Our target is a HAD family hydrolase from Eubacteriales.

Here is its sequence: MDIKALIFDLDGTLLNTLEDLTDSMNYALSSFGYEKISIQQARSYVGNGAERYLELSLINGKENPDFQECLDTFKTHYQANMENKTKPYDGILDLLNKVKVKGYKTAVVSNKFDDAVKQISPKYFNSYIDVAIGESEKIKKKPAPDSVYLALEKLGCDKSQALYIGDSDVDAKTASNSGLKFIGVSWGFRDKSILYELGAQTVIDHPSQLIKILEK

And here is our starting minibinder: QVTLEEYERLMNLFEELEDILVELFLSDDPGADEANEEVRQIMVEIESILDEMAEELYERYEEEYQ

Co-folded model of the target and the binder:
């Protein structure tokens, strides 16, 4: 196996963002008099972008007359508060440093807004991430393969030379749609058995295990 | 009926299958991807059994310490 590129999801894979995402959703819900969600609910709701996250969190979803204002409030609050509790998972910074030293190319592909992804990536990961791609009007969001193909183009790598690393249903489907082998991570938003069922060829419990796989 | 030793033995088997998945993942053998899928399906069934065993052991612990 001749791997040259590593494509990572962001939330639940590289960054533990769940508390900040929960806090900003609950700020928005409370601002309009709606009930807060639990962190367990947020964990199951995140990953498909801000509109879907709000749709699942807000009573009556998109049919709620407050939907758009609540969405704007969430986005505004999150943009200003997305770094309060967010931090890399244990071992991620060491992993990114080691794969960079070994000459692997790295990308982040996320359904988080592109402006946020491009702000967060250099802050938390310095120059260890070569390409960061978030959600925008220009690119179909995951599970469409479009952002993965753009990442590979920017990295100058073929899909046969790439691994997809992620923690959720959306990641499994994105990897399948892209034709990439999928490594699931158990420390994120889904249990290990779900990741195997969804098609993860292997699941790792700590970032250091990815280095062992790459070393053979 | 379910013992901690039986639970631990099945956990060890699951971990051995995970090692096999890594070997199949790294293999260039044309049958490796199909074998990986077959092993994963078995592992999903094993984890379901482990979950049931863990629940039974926990319930018995609660009864013994009530």
């Amino acid at each position: 196996m001749d791997i040259k590129a590593l494509i990572f999801d962001l939330d639940g894979t590289l960054l533990n963002t769940l508390e900040d995402l929960t806090d900003s959703m609950n700020y928005a819900l409370s601002s309009f008099g709606y009930e807060k969600i639990s962190i367990q609910q947020a964990r199951s709701y995140v990953g498909n972008g801000a509109e879907r996250y709000l749709e699942l969190s807000l009573i009556n979803g998109k049919e709620n007359p407050d939907f758009q204002e609540c969405l704007d409030t969430f986005k505004t609050h999150y943009q200003a508060n997305m770094e309060n509790k967010t931090k890399p998972y244990d071992g991620i910074l060491d992993l990114l440093n080691k794969v960079k030293v070994k000459g692997y190319k790295t990308a982040v592909v996320s359904n988080k807004f592109d402006d946020a992804v491009k702000q967060i990536s250099p802050k938390y990961f310095n120059s260890y991430i070569d390409v960061a791609i978030g959600e925008s009007e220009k690119i179909k969001k995951k599970p469409a393969p479009d952002s993965v193909y753009l990442a590979l183009e920017k990295l100058g790598c073929d899909k046969s030379q790439a691994l997809y690393i992620g923690d959720s249903d959306v990641d499994a489907k994105t990897a399948s749609n892209s034709g990439l082998k999928f490594i699931g991570v158990s420390w994120g938003f889904r249990d290990k058995s779900i990741l195997y069922e969804l098609g993860a060829q292997t699941v790792i419990d700590h970032p250091s295990q990815l280095i062992k796989i790459l070393e053979k | 009926q379910v013992t901690l030793e039986e639970y631990e033995r099945l956990m060890n088997l699951f971990e051995e299958l995970e090692d096999i998945l890594v070997e199949l993942f790294l293999s260039d053998d044309p049958g490796a991807d199909e074998a990986n899928e077959e092993v994963r399906q078995i592992m999903v069934e094993i984890e379901s059994i482990l979950d049931e065993m863990a629940e039974e052991l926990y319930e018995r612990y609660e009864e013994e310490y009530q």

All the structures and outcomes here are computed predictions, untested by experiment.

## Variant 1

We begin with N36M and S48F, in the binder's second helix. Asn36 hydrogen-bonds to the backbone of target Gln201, while Ser48 has no steady partner. Against the template, meaning our best design so far, this variant loses heavily on predicted affinity. No reliable bound arrangement emerges, so we cannot say which substitution is responsible.

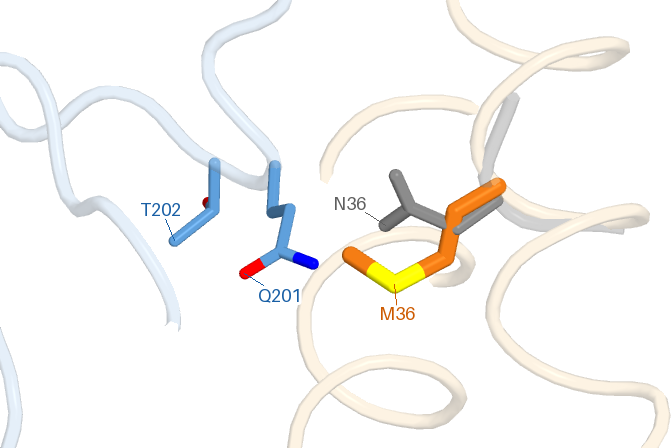
N36M beside target Gln201 and Thr202, with the old side chain gray, the new one orange and target residues blue. In every panel, a dashed line is a polar contact in that particular model; a bond that most other predictions lack is treated as absent in the text.

## Variant 2

Next come L26K and N36I. Leu26, in the binder's first helix, rests against target Lys216, and Asn36 holds target Gln201. Basically, the pair pushes predicted binding sharply downward. The binder's placement becomes uncertain. Lysine may repel target Lys216, and isoleucine's side chain cannot supply asparagine's hydrogen bond.

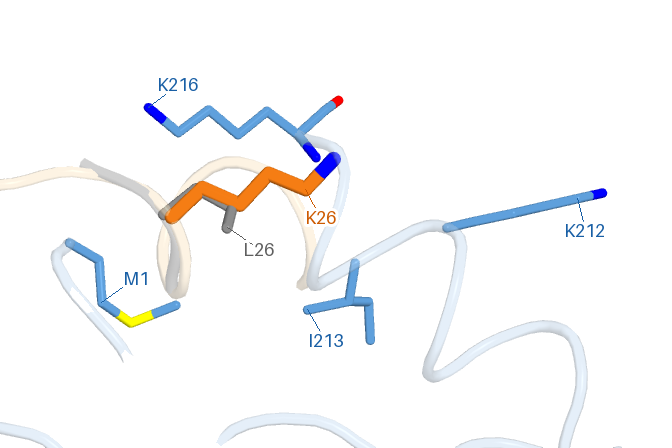
L26K overlaid on the template's pose, near target Ile213 and Lys216.

## Variant 3

Now take N36Q and M43A, which change the binder residues touching target Gln201 and Tyr196, respectively. It seems that these substitutions, placed in the template, are inconsequential for predicted binding. Glutamine preserves the backbone hydrogen bond, while alanine lets go of Tyr196, suggesting that methionine's contact is dispensable here. We keep the starting design.

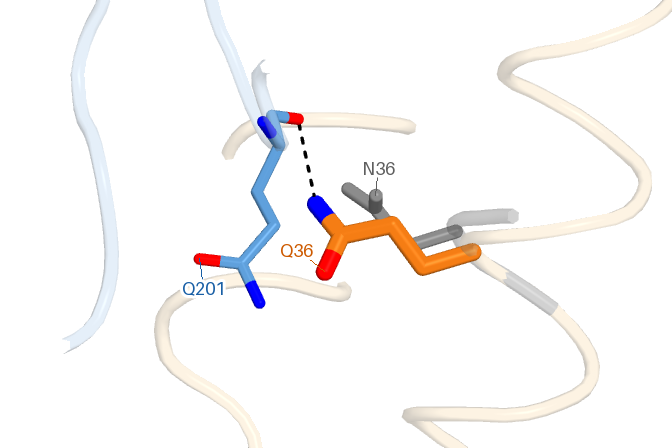
N36Q beside target Gln201.

## Variant 4

Here we combine M43V and S48F. Binder Met43 leans on target Tyr196, and Ser48 makes no lasting contact. Scoring the pair suggests better predicted binding, so both enter the template.

Valine still touches Tyr196, and binder Glu18 and Glu47 gain packing against target Tyr196 and Lys192, respectively. Phe48 finds no steady partner. Perhaps the smaller valine lets the helices settle closer, but we cannot separate the two effects.

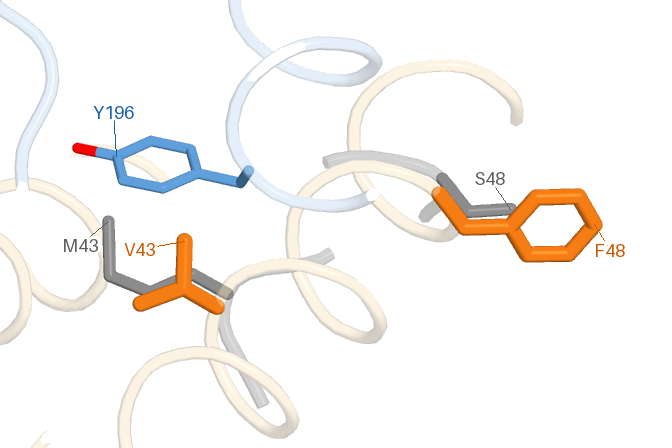
M43V and S48F with target Tyr196.

## Variant 5

On the first helix, we try V22L and F25Y. Val22 only grazes the target, but Phe25 nestles among target Leu163, Ile183 and Ile213 and makes a backbone hydrogen bond with Lys181. The modelled interaction loses much of its strength against the template, and no dependable complex appears. This greasy patch may have little room for a larger residue or an added hydroxyl.

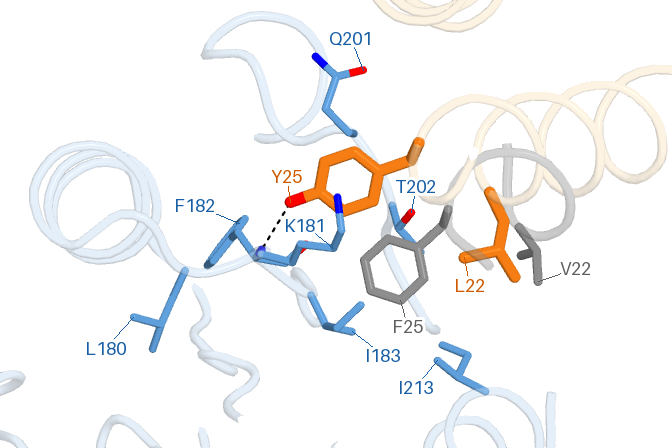
V22L and F25Y near target Lys181, Ile183 and Ile213.

## Variant 6

F25Q changes that same phenylalanine, while D33W replaces a second-helix aspartate salt-bridged to target Lys181. Against the template, this variant loses badly on predicted affinity. Its position is unresolved, plausibly because it gives up both hydrophobic packing and a charge pair.

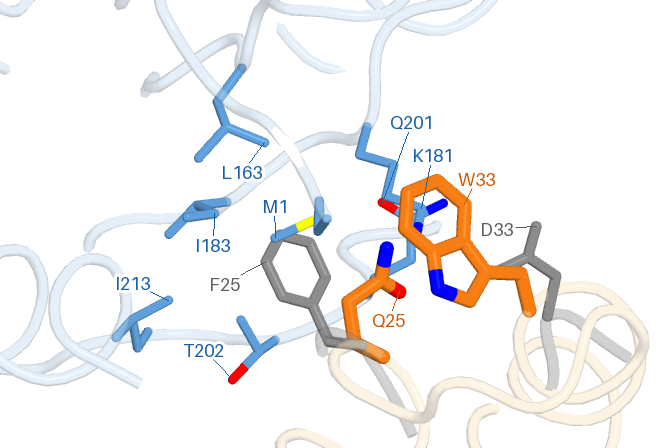
F25Q and D33W overlaid on the template's pose, with target Leu163, Lys181 and Ile183.

## Variant 7

Now consider L21Q and E47A. First-helix Leu21 touches target Tyr196. Second-helix Glu47 touches target Lys192 and hydrogen-bonds to the backbone of Ser193. Basically, these substitutions push predicted binding strongly upward, and we carry both forward.

Gln21 hydrogen-bonds to target Tyr196 and the backbone of Gln201, which binder Asn36 releases. Ala47 keeps touching target Ser193, and binder Phe48 now reaches Ser193 and Ile194. Glutamine probably satisfies polar groups that leucine cannot, while alanine may let the second helix approach. Either could contribute.

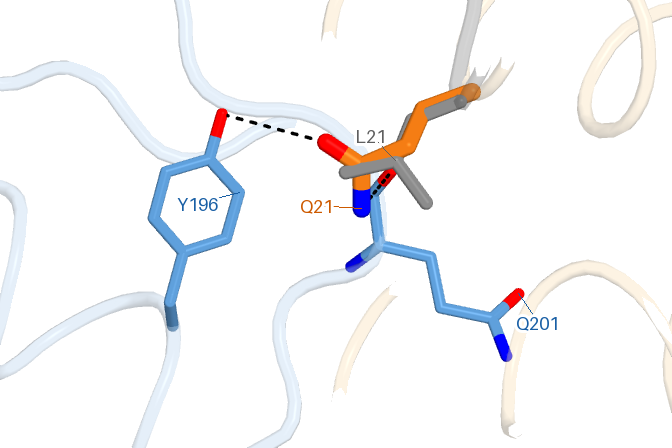
L21Q with target Tyr196 and Gln201.

## Variant 8

We return to N36M, this time with E6Q. Binder Asn36 now simply rests against target Gln201, and Glu6 has no stable contact. The pair seems unfavorable to predicted binding in this template. Methionine still touches Gln201, but the salt bridge from binder Asp33 to target Lys181 disappears, as does Arg40's packing against target Ala200. The cost may lie in disturbing these neighbors.

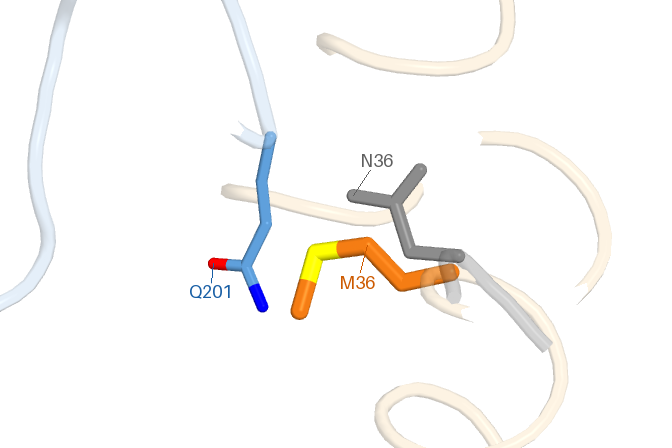
N36M next to target Gln201.

## Variant 9

D19E and E23D swap acid lengths on the first helix. Asp19 has no regular partner, while Glu23 pairs with target Lys216. The calculation suggests essentially unchanged binding, so the template stays. Asp23 retains the salt bridge, so either length apparently serves.

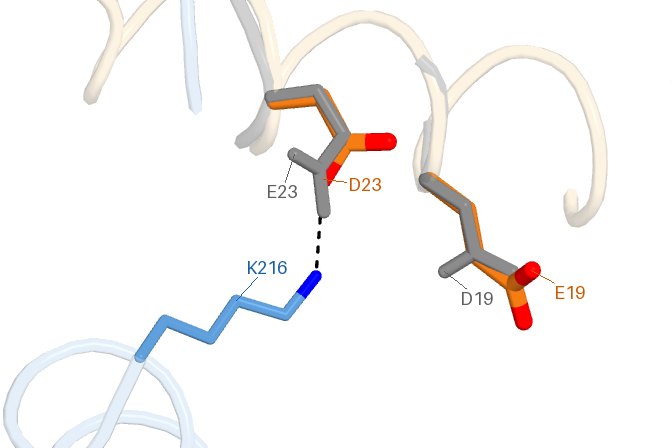
D19E and E23D with target Lys216.

## Variant 10

Next are F14M and S27R. First-helix Phe14 lies against target Lys192 and Tyr196, and Ser27, in the binder's loop, brushes target Lys181. The predicted interaction loses strength against the template. Methionine keeps only the Tyr196 contact, and arginine finds nothing steady. A broad ring may cover this surface better than a flexible chain.

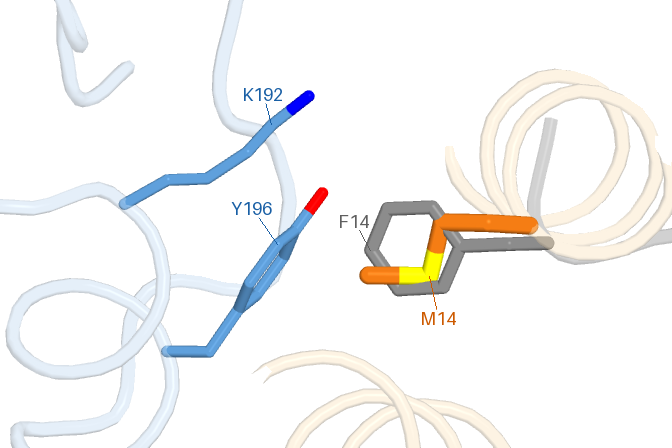
F14M with target Lys192 and Tyr196.

## Variant 11

Now we make L24I and R40K. Binder Leu24 skims target Lys181. Arg40, on the second helix, hydrogen-bonds to the backbone of target Tyr196 and lies across Gly199 and Ala200. Against the template, the variant loses greatly on computed affinity, with no trustworthy placement. Lysine keeps the charge, so arginine's reach and flat hydrogen-bonding group may be what matters.

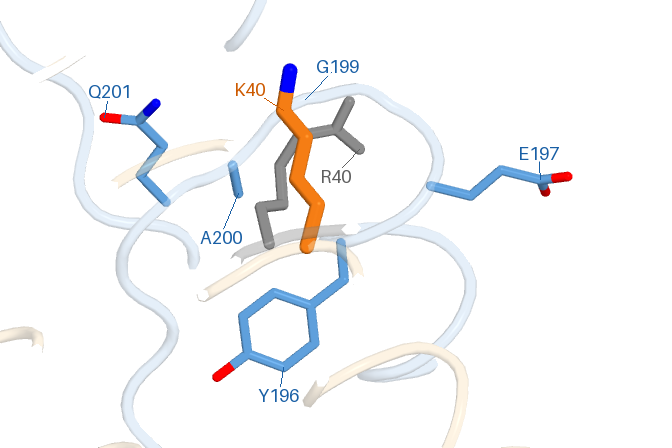
R40K overlaid on the template's pose, near target Tyr196, Gly199 and Ala200.

## Variant 12

R40L replaces the same backbone-binding arginine, and D51E lengthens a binder aspartate that hydrogen-bonds to target Ser193. Basically, this pushes expected binding far downward. The new contacts are uncertain, but leucine's side chain cannot donate a hydrogen bond, and glutamate might overshoot the serine.

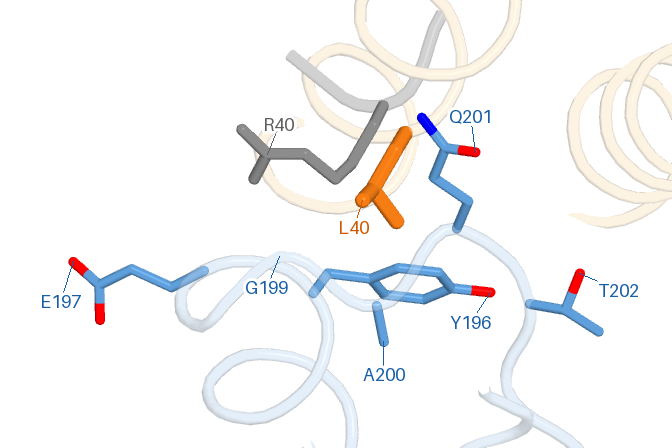
R40L laid onto the template's pose, beside target Tyr196, Gly199 and Ala200.

## Variant 13

F14Y and V44Y introduce two tyrosines. Binder Phe14 touches target Lys192 and Tyr196, while Val44 touches target Tyr196 and Glu197. Placed in the template, they seem highly unfavorable to predicted binding. We get no convincing complex. Crowding around Tyr196 is plausible, especially where a ring replaces compact valine.

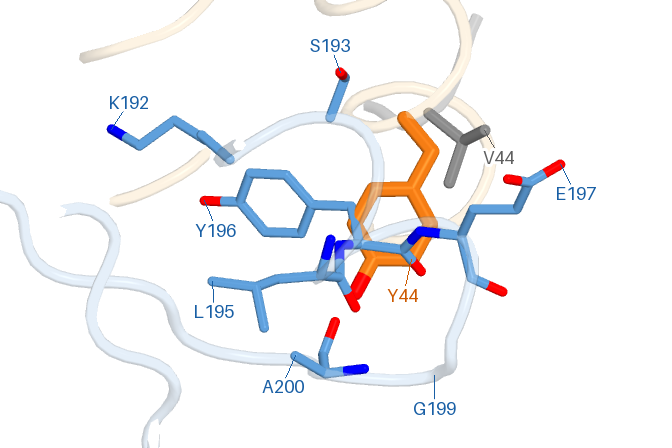
V44Y overlaid on the template's pose, near target Ser193, Tyr196 and Glu197.

## Variant 14

Q21L comes with F48K. Binder Gln21 hydrogen-bonds to target Tyr196 and Gln201, and Phe48 covers target Ser193, Ile194 and Glu197. Scoring the pair suggests poorer predicted binding. Leucine packs against Tyr196, binder Asn36 regains its bond to Gln201, and lysine forms a salt bridge with Glu197. Apparently these do not repay the loss of glutamine's bonds and the ring's packing.

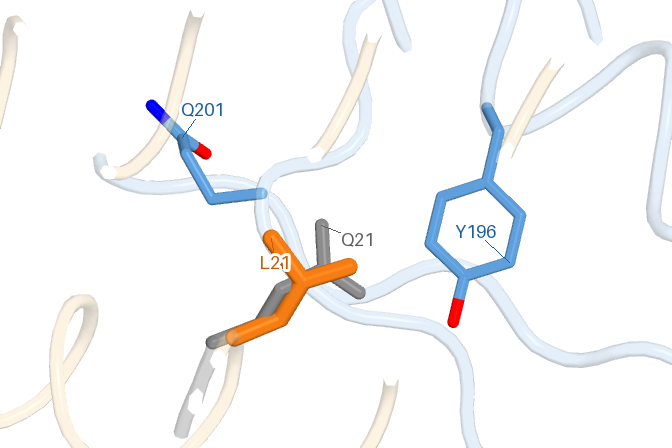
Q21L with target Tyr196 and Gln201.

## Variant 15

With D28Y and R40A, we change two binder residues that hydrogen-bond to target backbone: loop Asp28 at Met1, and Arg40 at Tyr196. The modelled interaction is far weaker than the template's, and its geometry is unclear. Every Arg40 replacement we have seen fares this way, which implicates the arginine, although each has a companion substitution.

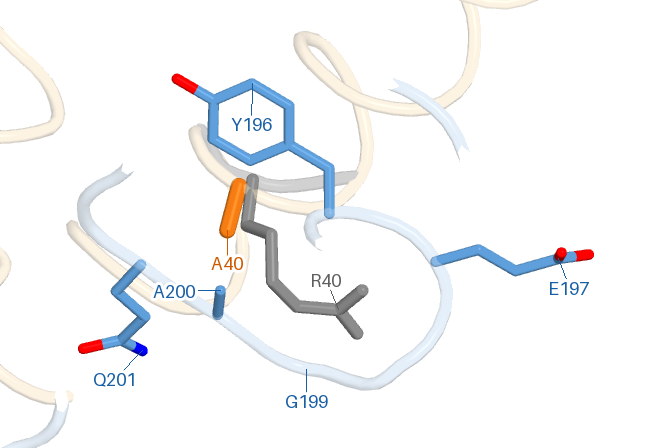
R40A superimposed on the template's pose, with target Tyr196, Gly199 and Ala200.

## Variant 16

Take E23R and S27N. Binder Glu23 forms a salt bridge with target Lys216, and Ser27 lightly meets target Lys181. Against the template, this variant loses by a wide margin on predicted affinity. The binder cannot be placed reliably. Since aspartate is tolerated at position 23, reversing the charge beside Lys216 is a likely cause.

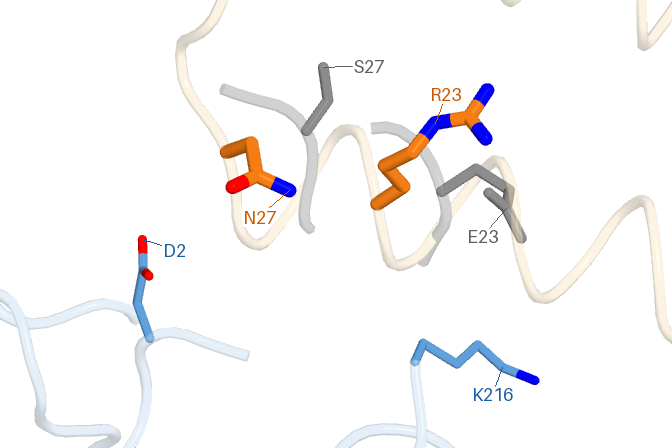
E23R and S27N with target Asp2 and Lys216.

## What the target wants

Our best design carries L21Q, M43V, E47A and S48F, and is predicted to bind far better than the start.

Here is its sequence: QVTLEEYERLMNLFEELEDIQVELFLSDDPGADEANEEVRQIVVEIAFILDEMAEELYERYEEEYQ

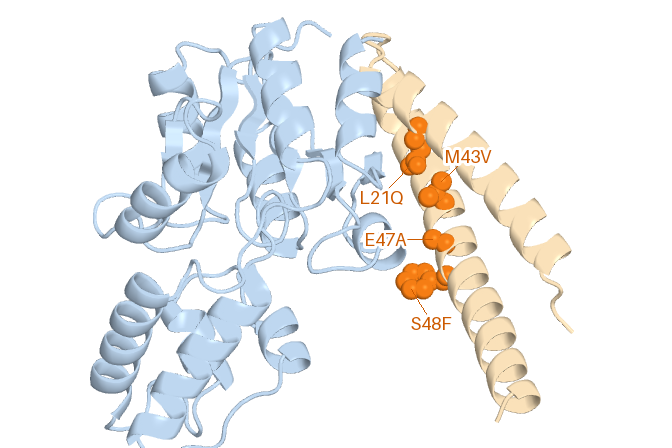
The final complex, with the target pale blue, the binder pale orange and the substituted side chains as orange spheres.

Our substitutions come in pairs, so the lessons for single positions are inferences. The predictions favor surrounding target Tyr196 with a phenylalanine at binder position 14, hydrogen bonds from Glu18 and Gln21, and compact valines at 43 and 44. They favor two apparent anchors on the binder: Phe25 against target Leu163 and Ile183, and Arg40 along the target backbone. Near target Ser193, they prefer a small residue at 47 together with an aromatic at 48.

Binder acids at 18, 23 and 33 meet target Lys192, Lys216 and Lys181, and an amide suits position 36. The predictions argue against hydrophobic residues there, positive charges facing target Lys216, extra bulk at 22 or 44, and replacing either anchor, even with a close chemical relative.